# A nanobody against an Alphaproteobacteria proteophosphoglycan

The starting design was a nanobody (VHH) that laid all three CDR loops across a helical patch and neighbouring strands of its target, a proteophosphoglycan from Alphaproteobacteria. All structures and binding outcomes described here were computed, not measured.

Target sequence: MHITRDGTWHYRGSPIGRKSIVKLFSTVLKLDSEGQYWLETPVERGRIDVEDVPFTAVELDVTGQGRNQRLIFRTNLDEVVTAGPEHSLRVAFDESSGEPSPYVHLRDGLEALLTRAVYYQLAELTVDNPDTGLLGVWSDGVFFALEADEGLVRT

Starting nanobody: EVQLVESGGGLVQPGGSLRLSCAASGFIFGYYFMSWVRQAPGKGLEWVATINLLGDVTDYVDSVKGRFTISRDNAKKSLYLQMNSLRAEDTAVYYCAKELVLTFSIDYRGQGTLVTVSS

Here is the predicted structure of the unmutated complex.
Amino acid sequence: MHITRDGTWHYRGSPIGRKSIVKLFSTVLKLDSEGQYWLETPVERGRIDVEDVPFTAVELDVTGQGRNQRLIFRTNLDEVVTAGPEHSLRVAFDESSGEPSPYVHLRDGLEALLTRAVYYQLAELTVDNPDTGLLGVWSDGVFFALEADEGLVRT
Amino acid sequence: EVQLVESGGGLVQPGGSLRLSCAASGFIFGYYFMSWVRQAPGKGLEWVATINLLGDVTDYVDSVKGRFTISRDNAKKSLYLQMNSLRAEDTAVYYCAKELVLTFSIDYRGQGTLVTVSS
Repeated sequence: MHITRDGTWHYRGSPIGRKSIVKLFSTVLKLDSEGQYWLETPVERGRIDVEDVPFTAVELDVTGQGRNQRLIFRTNLDEVVTAGPEHSLRVAFDESSGEPSPYVHLRDGLEALLTRAVYYQLAELTVDNPDTGLLGVWSDGVFFALEADEGLVRT
Repeated sequence: EVQLVESGGGLVQPGGSLRLSCAASGFIFGYYFMSWVRQAPGKGLEWVATINLLGDVTDYVDSVKGRFTISRDNAKKSLYLQMNSLRAEDTAVYYCAKELVLTFSIDYRGQGTLVTVSS
């Protein structure tokens, strides 16, 4: 089984079109400490290929303002998480192009890639962090940087 | 030995309701996805519904969505199917089935319980 970067699941080379089956499979999706993905129950374990991350964040709902803002993401499989202490938001930058890939954490190391539309919506909410000077967003009391760190702010 | 024992079938009029039960033994019930499948007279086996390990995610064949509800009670080692707004085409023998996730296949099923929907 194979998951493409857009979050589409393929079985024997064909896309699985029914979302509800994919939601069932996703409940036993695991990421191990070596970065490998598995479908795993107490009695079964099978490795799967994932191109980037297994989910996409396809909607953003924003509540509150300022440091009380909450960023609520919905995935392509209708899982809902609020970015904050339990669900981090991070941006990876391609070393050669500088192109951003924004991710939100769901559970157990599993992440969702923000669609371009969701990322643009998120970018409209950016503010300066007065403590660091980086541009980013507040959610659920946590600041998440959205710009590249030029070596001065975090690791 | 694996055993799945279905009950709750019977004769019901169109628009009526039935609740099917399945008692499981001989395996660790909470470790497996569970399904209901059915076989109408003279027809092949049709998948009806599946439920994950914890019972919080379900899937249904389109013809029963909004009318049927699969549920499980892992403490009682039991699987259920609540069937509402029954139609004549729901007439079948209903089987409880134990699933393997990697193949998404039904290798073990009980003897079934007959549901007849007739006016």

Residues are numbered sequentially along each chain, not by an antibody scheme.

In CDR1, Y31 and Y32 rested on the target's P42–V43 loop, while F33 lay against target L24 and V28. CDR2 covered the helical patch with T50 and V57, hydrogen-bonded to target T27 through N52, and reached target T41 with L53. Nanobody D59 formed a salt bridge with target R18, which also met framework residue W47. In CDR3, L100, V101 and L102 ran along the target strand at E44, the latter two making backbone hydrogen bonds to it, while V101 and F104 leaned on target F25.

## Contacts across the CDR loops

The first design combined Y31S, Y32R and F104T. The two tyrosines had covered the target's P42–V43 loop, and F104 had met target F25. Predicted affinity decreased sharply. The replacements kept those partners and R32 added a salt bridge to target E44, but nanobody D59 lost target L24 and nanobody L100 lost target E44. Removing three aromatic rings probably cost more than the salt bridge returned.

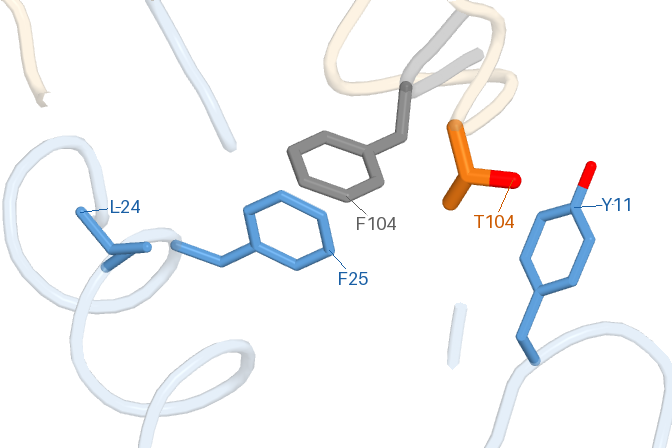
F104T beside target Y11, L24 and F25, with the old side chain gray, the new one orange and target residues blue. The close-ups each come from a single predicted structure, whose polar contacts are dashed; only those that persist from model to model count as bonds in the text.

Next, F33P, D59R and L100F were made together in the starting design. F33 had touched target L24 and V28, D59 had engaged R18, S20 and L24, and L100 had rested on E44. A large decrease in predicted affinity followed. The nanobody could not be placed reliably, so there were no new contacts to read. Proline may have distorted CDR1, or the arginine may have repelled target R18.

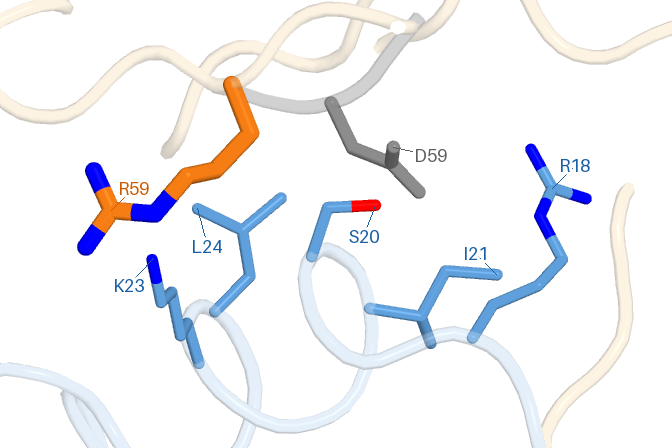
D59R with target R18, S20, I21, K23 and L24.

T103M replaced a CDR3 threonine that only grazed target Y11. Predicted affinity decreased. Methionine made no firmer contact, although nanobody L53 and L102 picked up target V28 and R45, respectively. The contacts did not explain the loss.

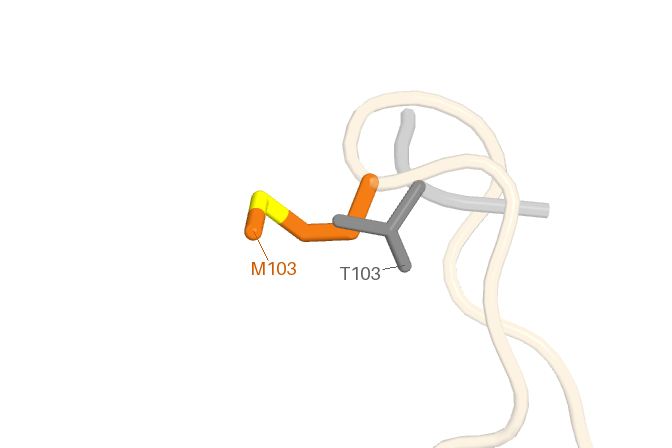
A close view of T103M.

I51A shortened a CDR2 residue that had only marginal contact with target L24. Predicted affinity was essentially unchanged, and the starting design was kept. Alanine was equally peripheral, and nanobody L53 and L102 again reached target V28 and R45. This side chain apparently contributed little to the interface.

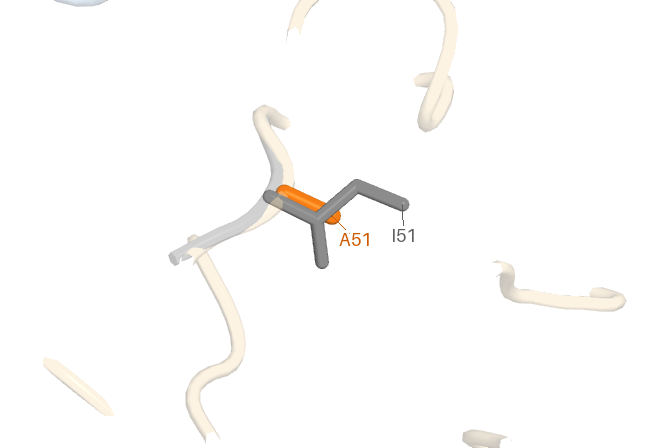
A close view of I51A.

## CDR3 near target Y11 and F25

F104W enlarged the aromatic ring that sat against target F25. Predicted affinity increased, making this the best design so far. Tryptophan kept F25 and also reached target Y11, I16 and I21, while nanobody L102 gained target R45. The broader indole ring probably covered this hydrophobic patch more fully. W104 was carried forward.

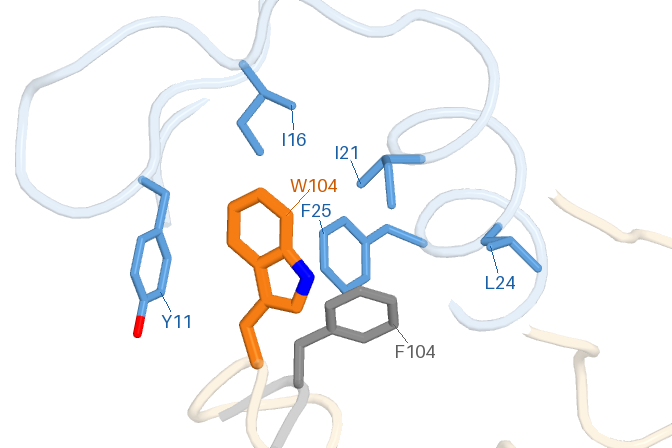
F104W among target Y11, I16, I21, L24 and F25.

On that background, T103S removed a methyl group from a residue that now made a backbone hydrogen bond to target Y11. Predicted affinity held steady, and the mutation was not adopted. Serine made the same bond, suggesting that the methyl group was dispensable.

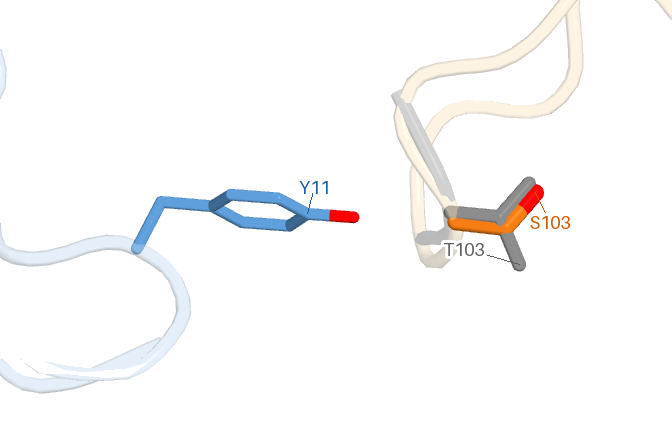
T103S next to target Y11.

## The helical patch and its surroundings

One design brought together Y32S, T50N and V57L. Y32 had touched target V43, T50 had touched L24, and V57 had spanned K23, L24 and T27. Against the best design so far, predicted affinity decreased greatly. S32 hardly reached V43, N50 met target I21 instead of L24, and L57 kept only L24, which also traded contact with nanobody D59 for N52. A poorer fit to both loop and helix seemed likely, though no single mutation could be blamed.

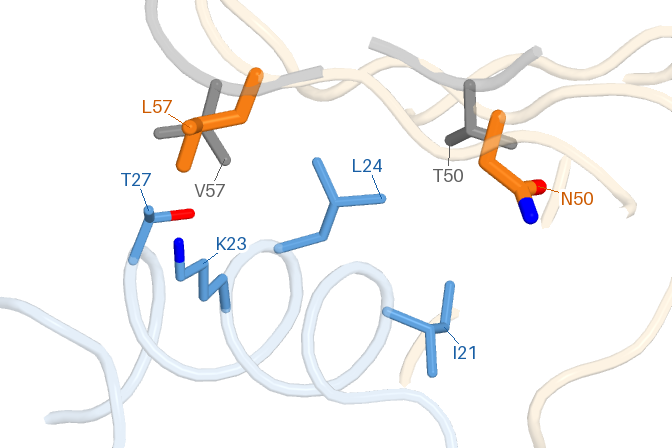
V57L and T50N with target I21, K23, L24 and T27.

Y32R, D59I and L102F changed one residue in each CDR. Y32 had met target V43, D59 had met R18, S20 and L24, and L102 had lain across L39, E44, R45 and G46. The result was a steep decrease in predicted affinity. R32 added a salt bridge to target E44, and I59 touched S20, I21 and L24 without pairing with R18. F102 retained only G46 and lost the backbone hydrogen bond to E44. Nearby, packing against E44 passed from nanobody L100 to V101, and W104 left target I16. Disturbed pairing with the strand was one plausible cause.

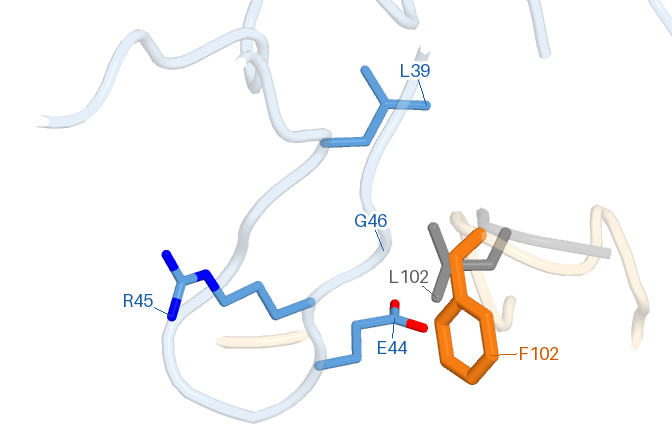
L102F against target L39, E44, R45 and G46.

N52S and T103D were tried alongside the reversion W104F. N52 had hydrogen-bonded to target T27, the T103 backbone had bonded to Y11, and W104 had covered Y11, I16, I21 and F25. Predicted affinity decreased. Both hydrogen bonds disappeared: S52 simply rested on T27, and D103 brushed target Y11 and R12. F104 reached only I21 and F25. The earlier F104W result suggested that the smaller ring contributed, but the three effects were not separated.

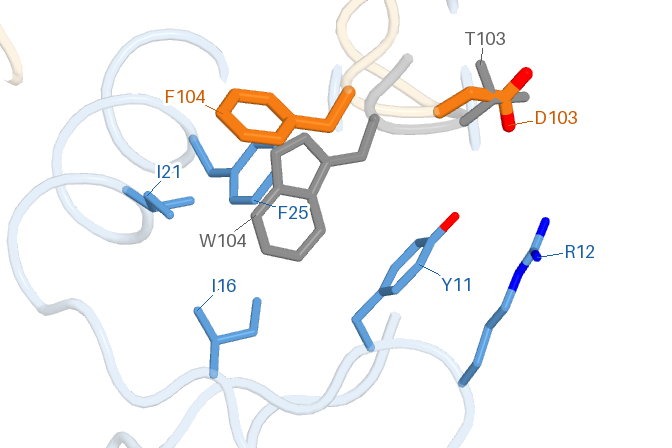
W104F and T103D with target Y11, R12, I16, I21 and F25.

V57I added one carbon to the side chain lying on target K23, L24 and T27. This design showed a decrease in predicted affinity. Isoleucine touched the same residues, so the contacts gave no reason; the helix surface may leave little room beyond a valine.

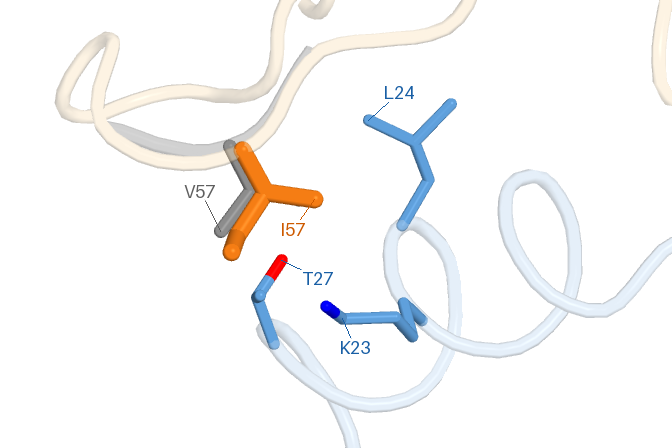
V57I facing target K23, L24 and T27.

## The target's loop, helix and strand

Y31K replaced the tyrosine lying on target P42 and V43. Predicted affinity decreased by a wide margin. Lysine still reached both residues, but a flexible, charged chain was probably a poor substitute for a flat ring against proline and valine.

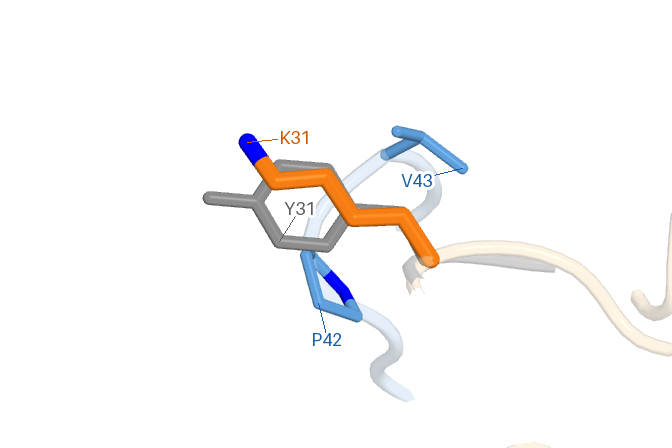
Y31K beside target P42 and V43.

D59W removed the aspartate that paired with target R18, hydrogen-bonded to S20 and touched L24. There was no appreciable change in predicted affinity, and D59 stayed. Tryptophan gave up both polar interactions and lay against target S20, I21 and L24. The added nonpolar contact may have roughly repaid their loss.

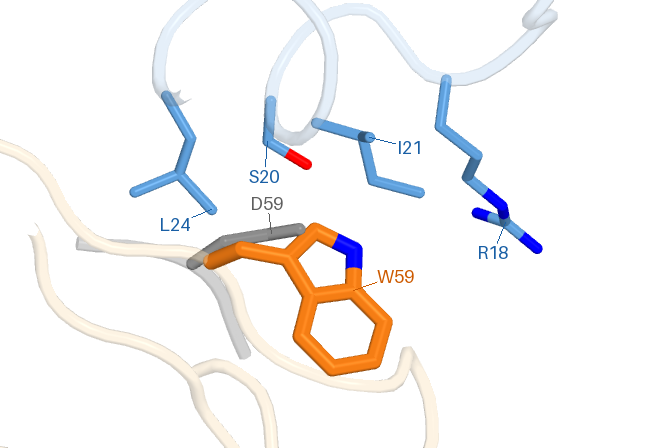
D59W with target R18, S20, I21 and L24.

L102M altered the leucine that contacted target L39, E44, R45 and G46. It decreased predicted affinity. Methionine preserved all these contacts and the backbone hydrogen bond to E44, leaving the cause unclear. The branched, less flexible leucine may simply have fitted better.

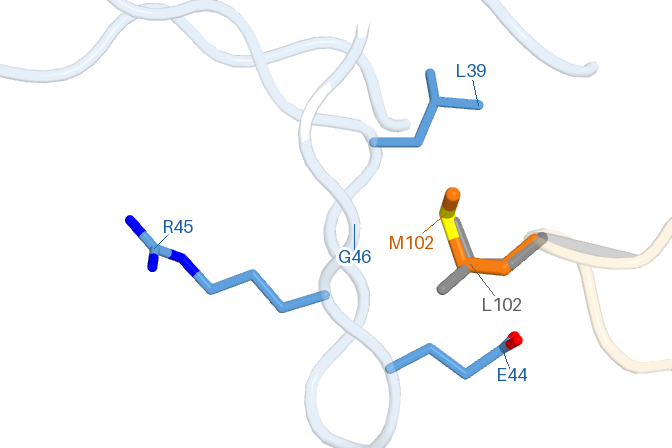
L102M against target L39, E44, R45 and G46.

V57H put a polar ring where valine had met target K23, L24 and T27. Predicted affinity decreased. Histidine kept those neighbours, while target L24 lost nanobody D59 and gained N52. Taken with the isoleucine and leucine designs, this suggested a preference for a compact side chain here.

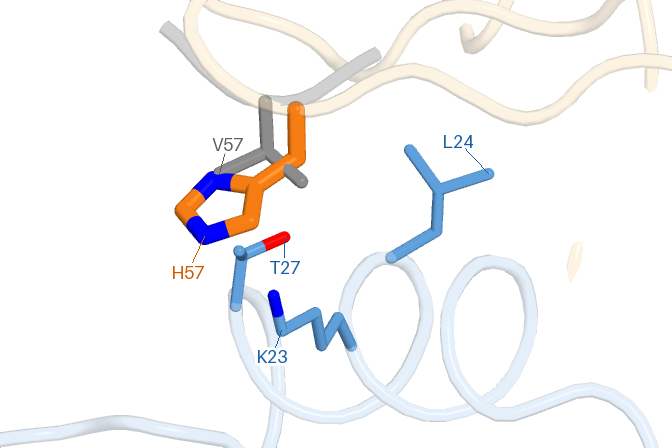
V57H facing target K23, L24 and T27.

Y31Q exchanged the ring on target P42 and V43 for a neutral amide. A decrease in predicted affinity resulted, smaller than with lysine. Glutamine touched both residues, as serine and lysine had, so the aromatic face probably mattered more than merely reaching the loop.

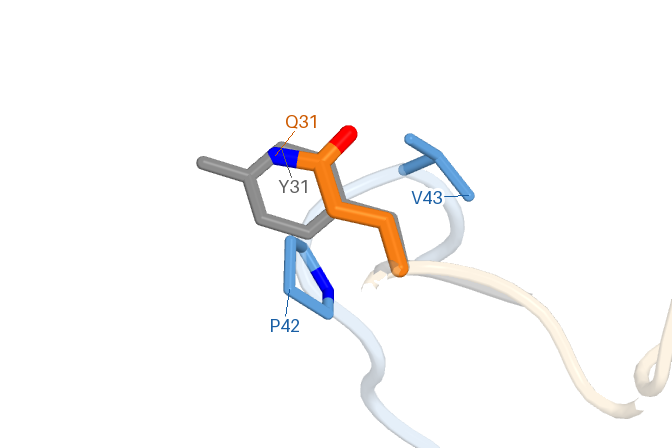
Y31Q beside target P42 and V43.

L102Y placed an aromatic residue where leucine had covered target L39 and E44 through G46. Predicted affinity decreased. Tyrosine kept the backbone bond to E44 and added a hydrogen bond to the backbone of target R47, but its packing shrank to G46 alone. As with phenylalanine, the ring seemed unable to settle where leucine had.

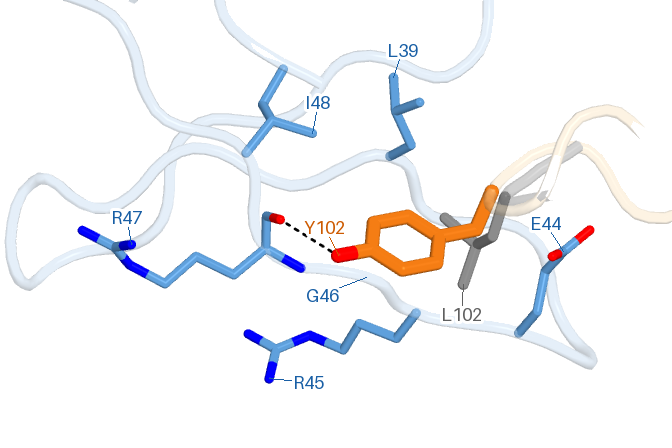
L102Y with target L39, E44, R45, G46, R47 and I48.

## The rim of the interface

L54E, E99I and T103S were combined on the best design so far, which still carried only F104W. Neither L54 nor E99 had made a lasting target contact, and the T103 backbone had bonded to target Y11. Predicted affinity increased, and all three mutations were kept. E54 stayed clear of the target, I99 grazed target E44, and S103 preserved the bond, while nanobody W104 lost its packing against Y11 and I16. These contacts did not explain the gain. Because T103S alone had been neutral, the other mutations or the combination probably mattered; removing a negative charge near target E44 was one possibility.

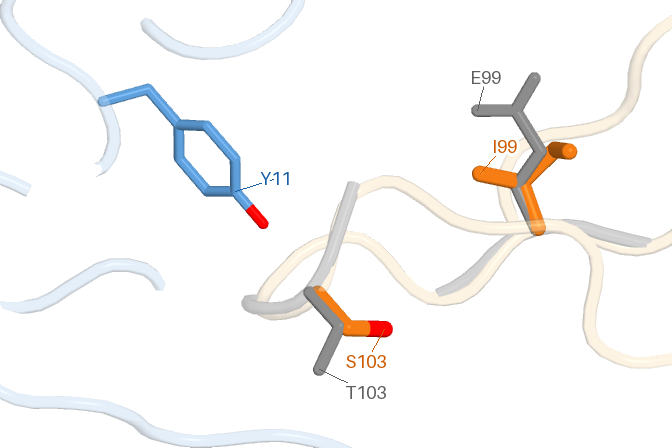
T103S and E99I, shown with target Y11.

## What the target favors

The best design overall carried L54E, E99I, T103S and F104W. Its interface was modelled with confidence, and its predicted affinity was far higher than that of the starting design.

Final nanobody: EVQLVESGGGLVQPGGSLRLSCAASGFIFGYYFMSWVRQAPGKGLEWVATINLEGDVTDYVDSVKGRFTISRDNAKKSLYLQMNSLRAEDTAVYYCAKILVLSWSIDYRGQGTLVTVSS

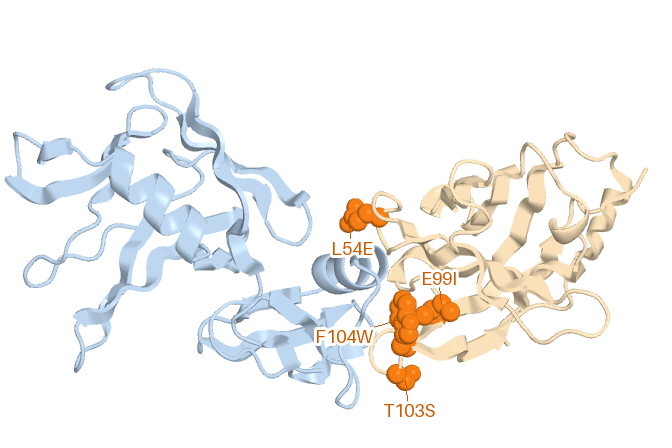
The whole final complex, with the target pale blue, the nanobody pale orange and side chains that differ from the start as orange spheres.

In CDR3, the predictions favored tryptophan at 104 against target I21 and F25, the only gain traced to a single mutation. They also favored leucine at 102 on the target strand, with the backbone hydrogen bonds to target E44 intact. Position 103 accepted threonine or serine beside target Y11. At the rim, nanobody E54 and I99 were supported only as part of a combination.

In CDR1 and CDR2, the predictions favored tyrosine at 31 on the target's P42–V43 loop and valine at 57 on its helix. Position 59 could either pair with target R18 as aspartate or cover the helix as tryptophan. Nanobody Y32, F33, T50, N52 and L100 were changed only in combinations that lowered predicted affinity, so keeping them is the cautious choice.

The changes to avoid, by these predictions, were flexible polar residues at 31, side chains larger than valine at 57, aromatic rings or methionine at 102, and methionine at 103. A new salt bridge or hydrogen bond did not rescue designs that gave up close nonpolar packing.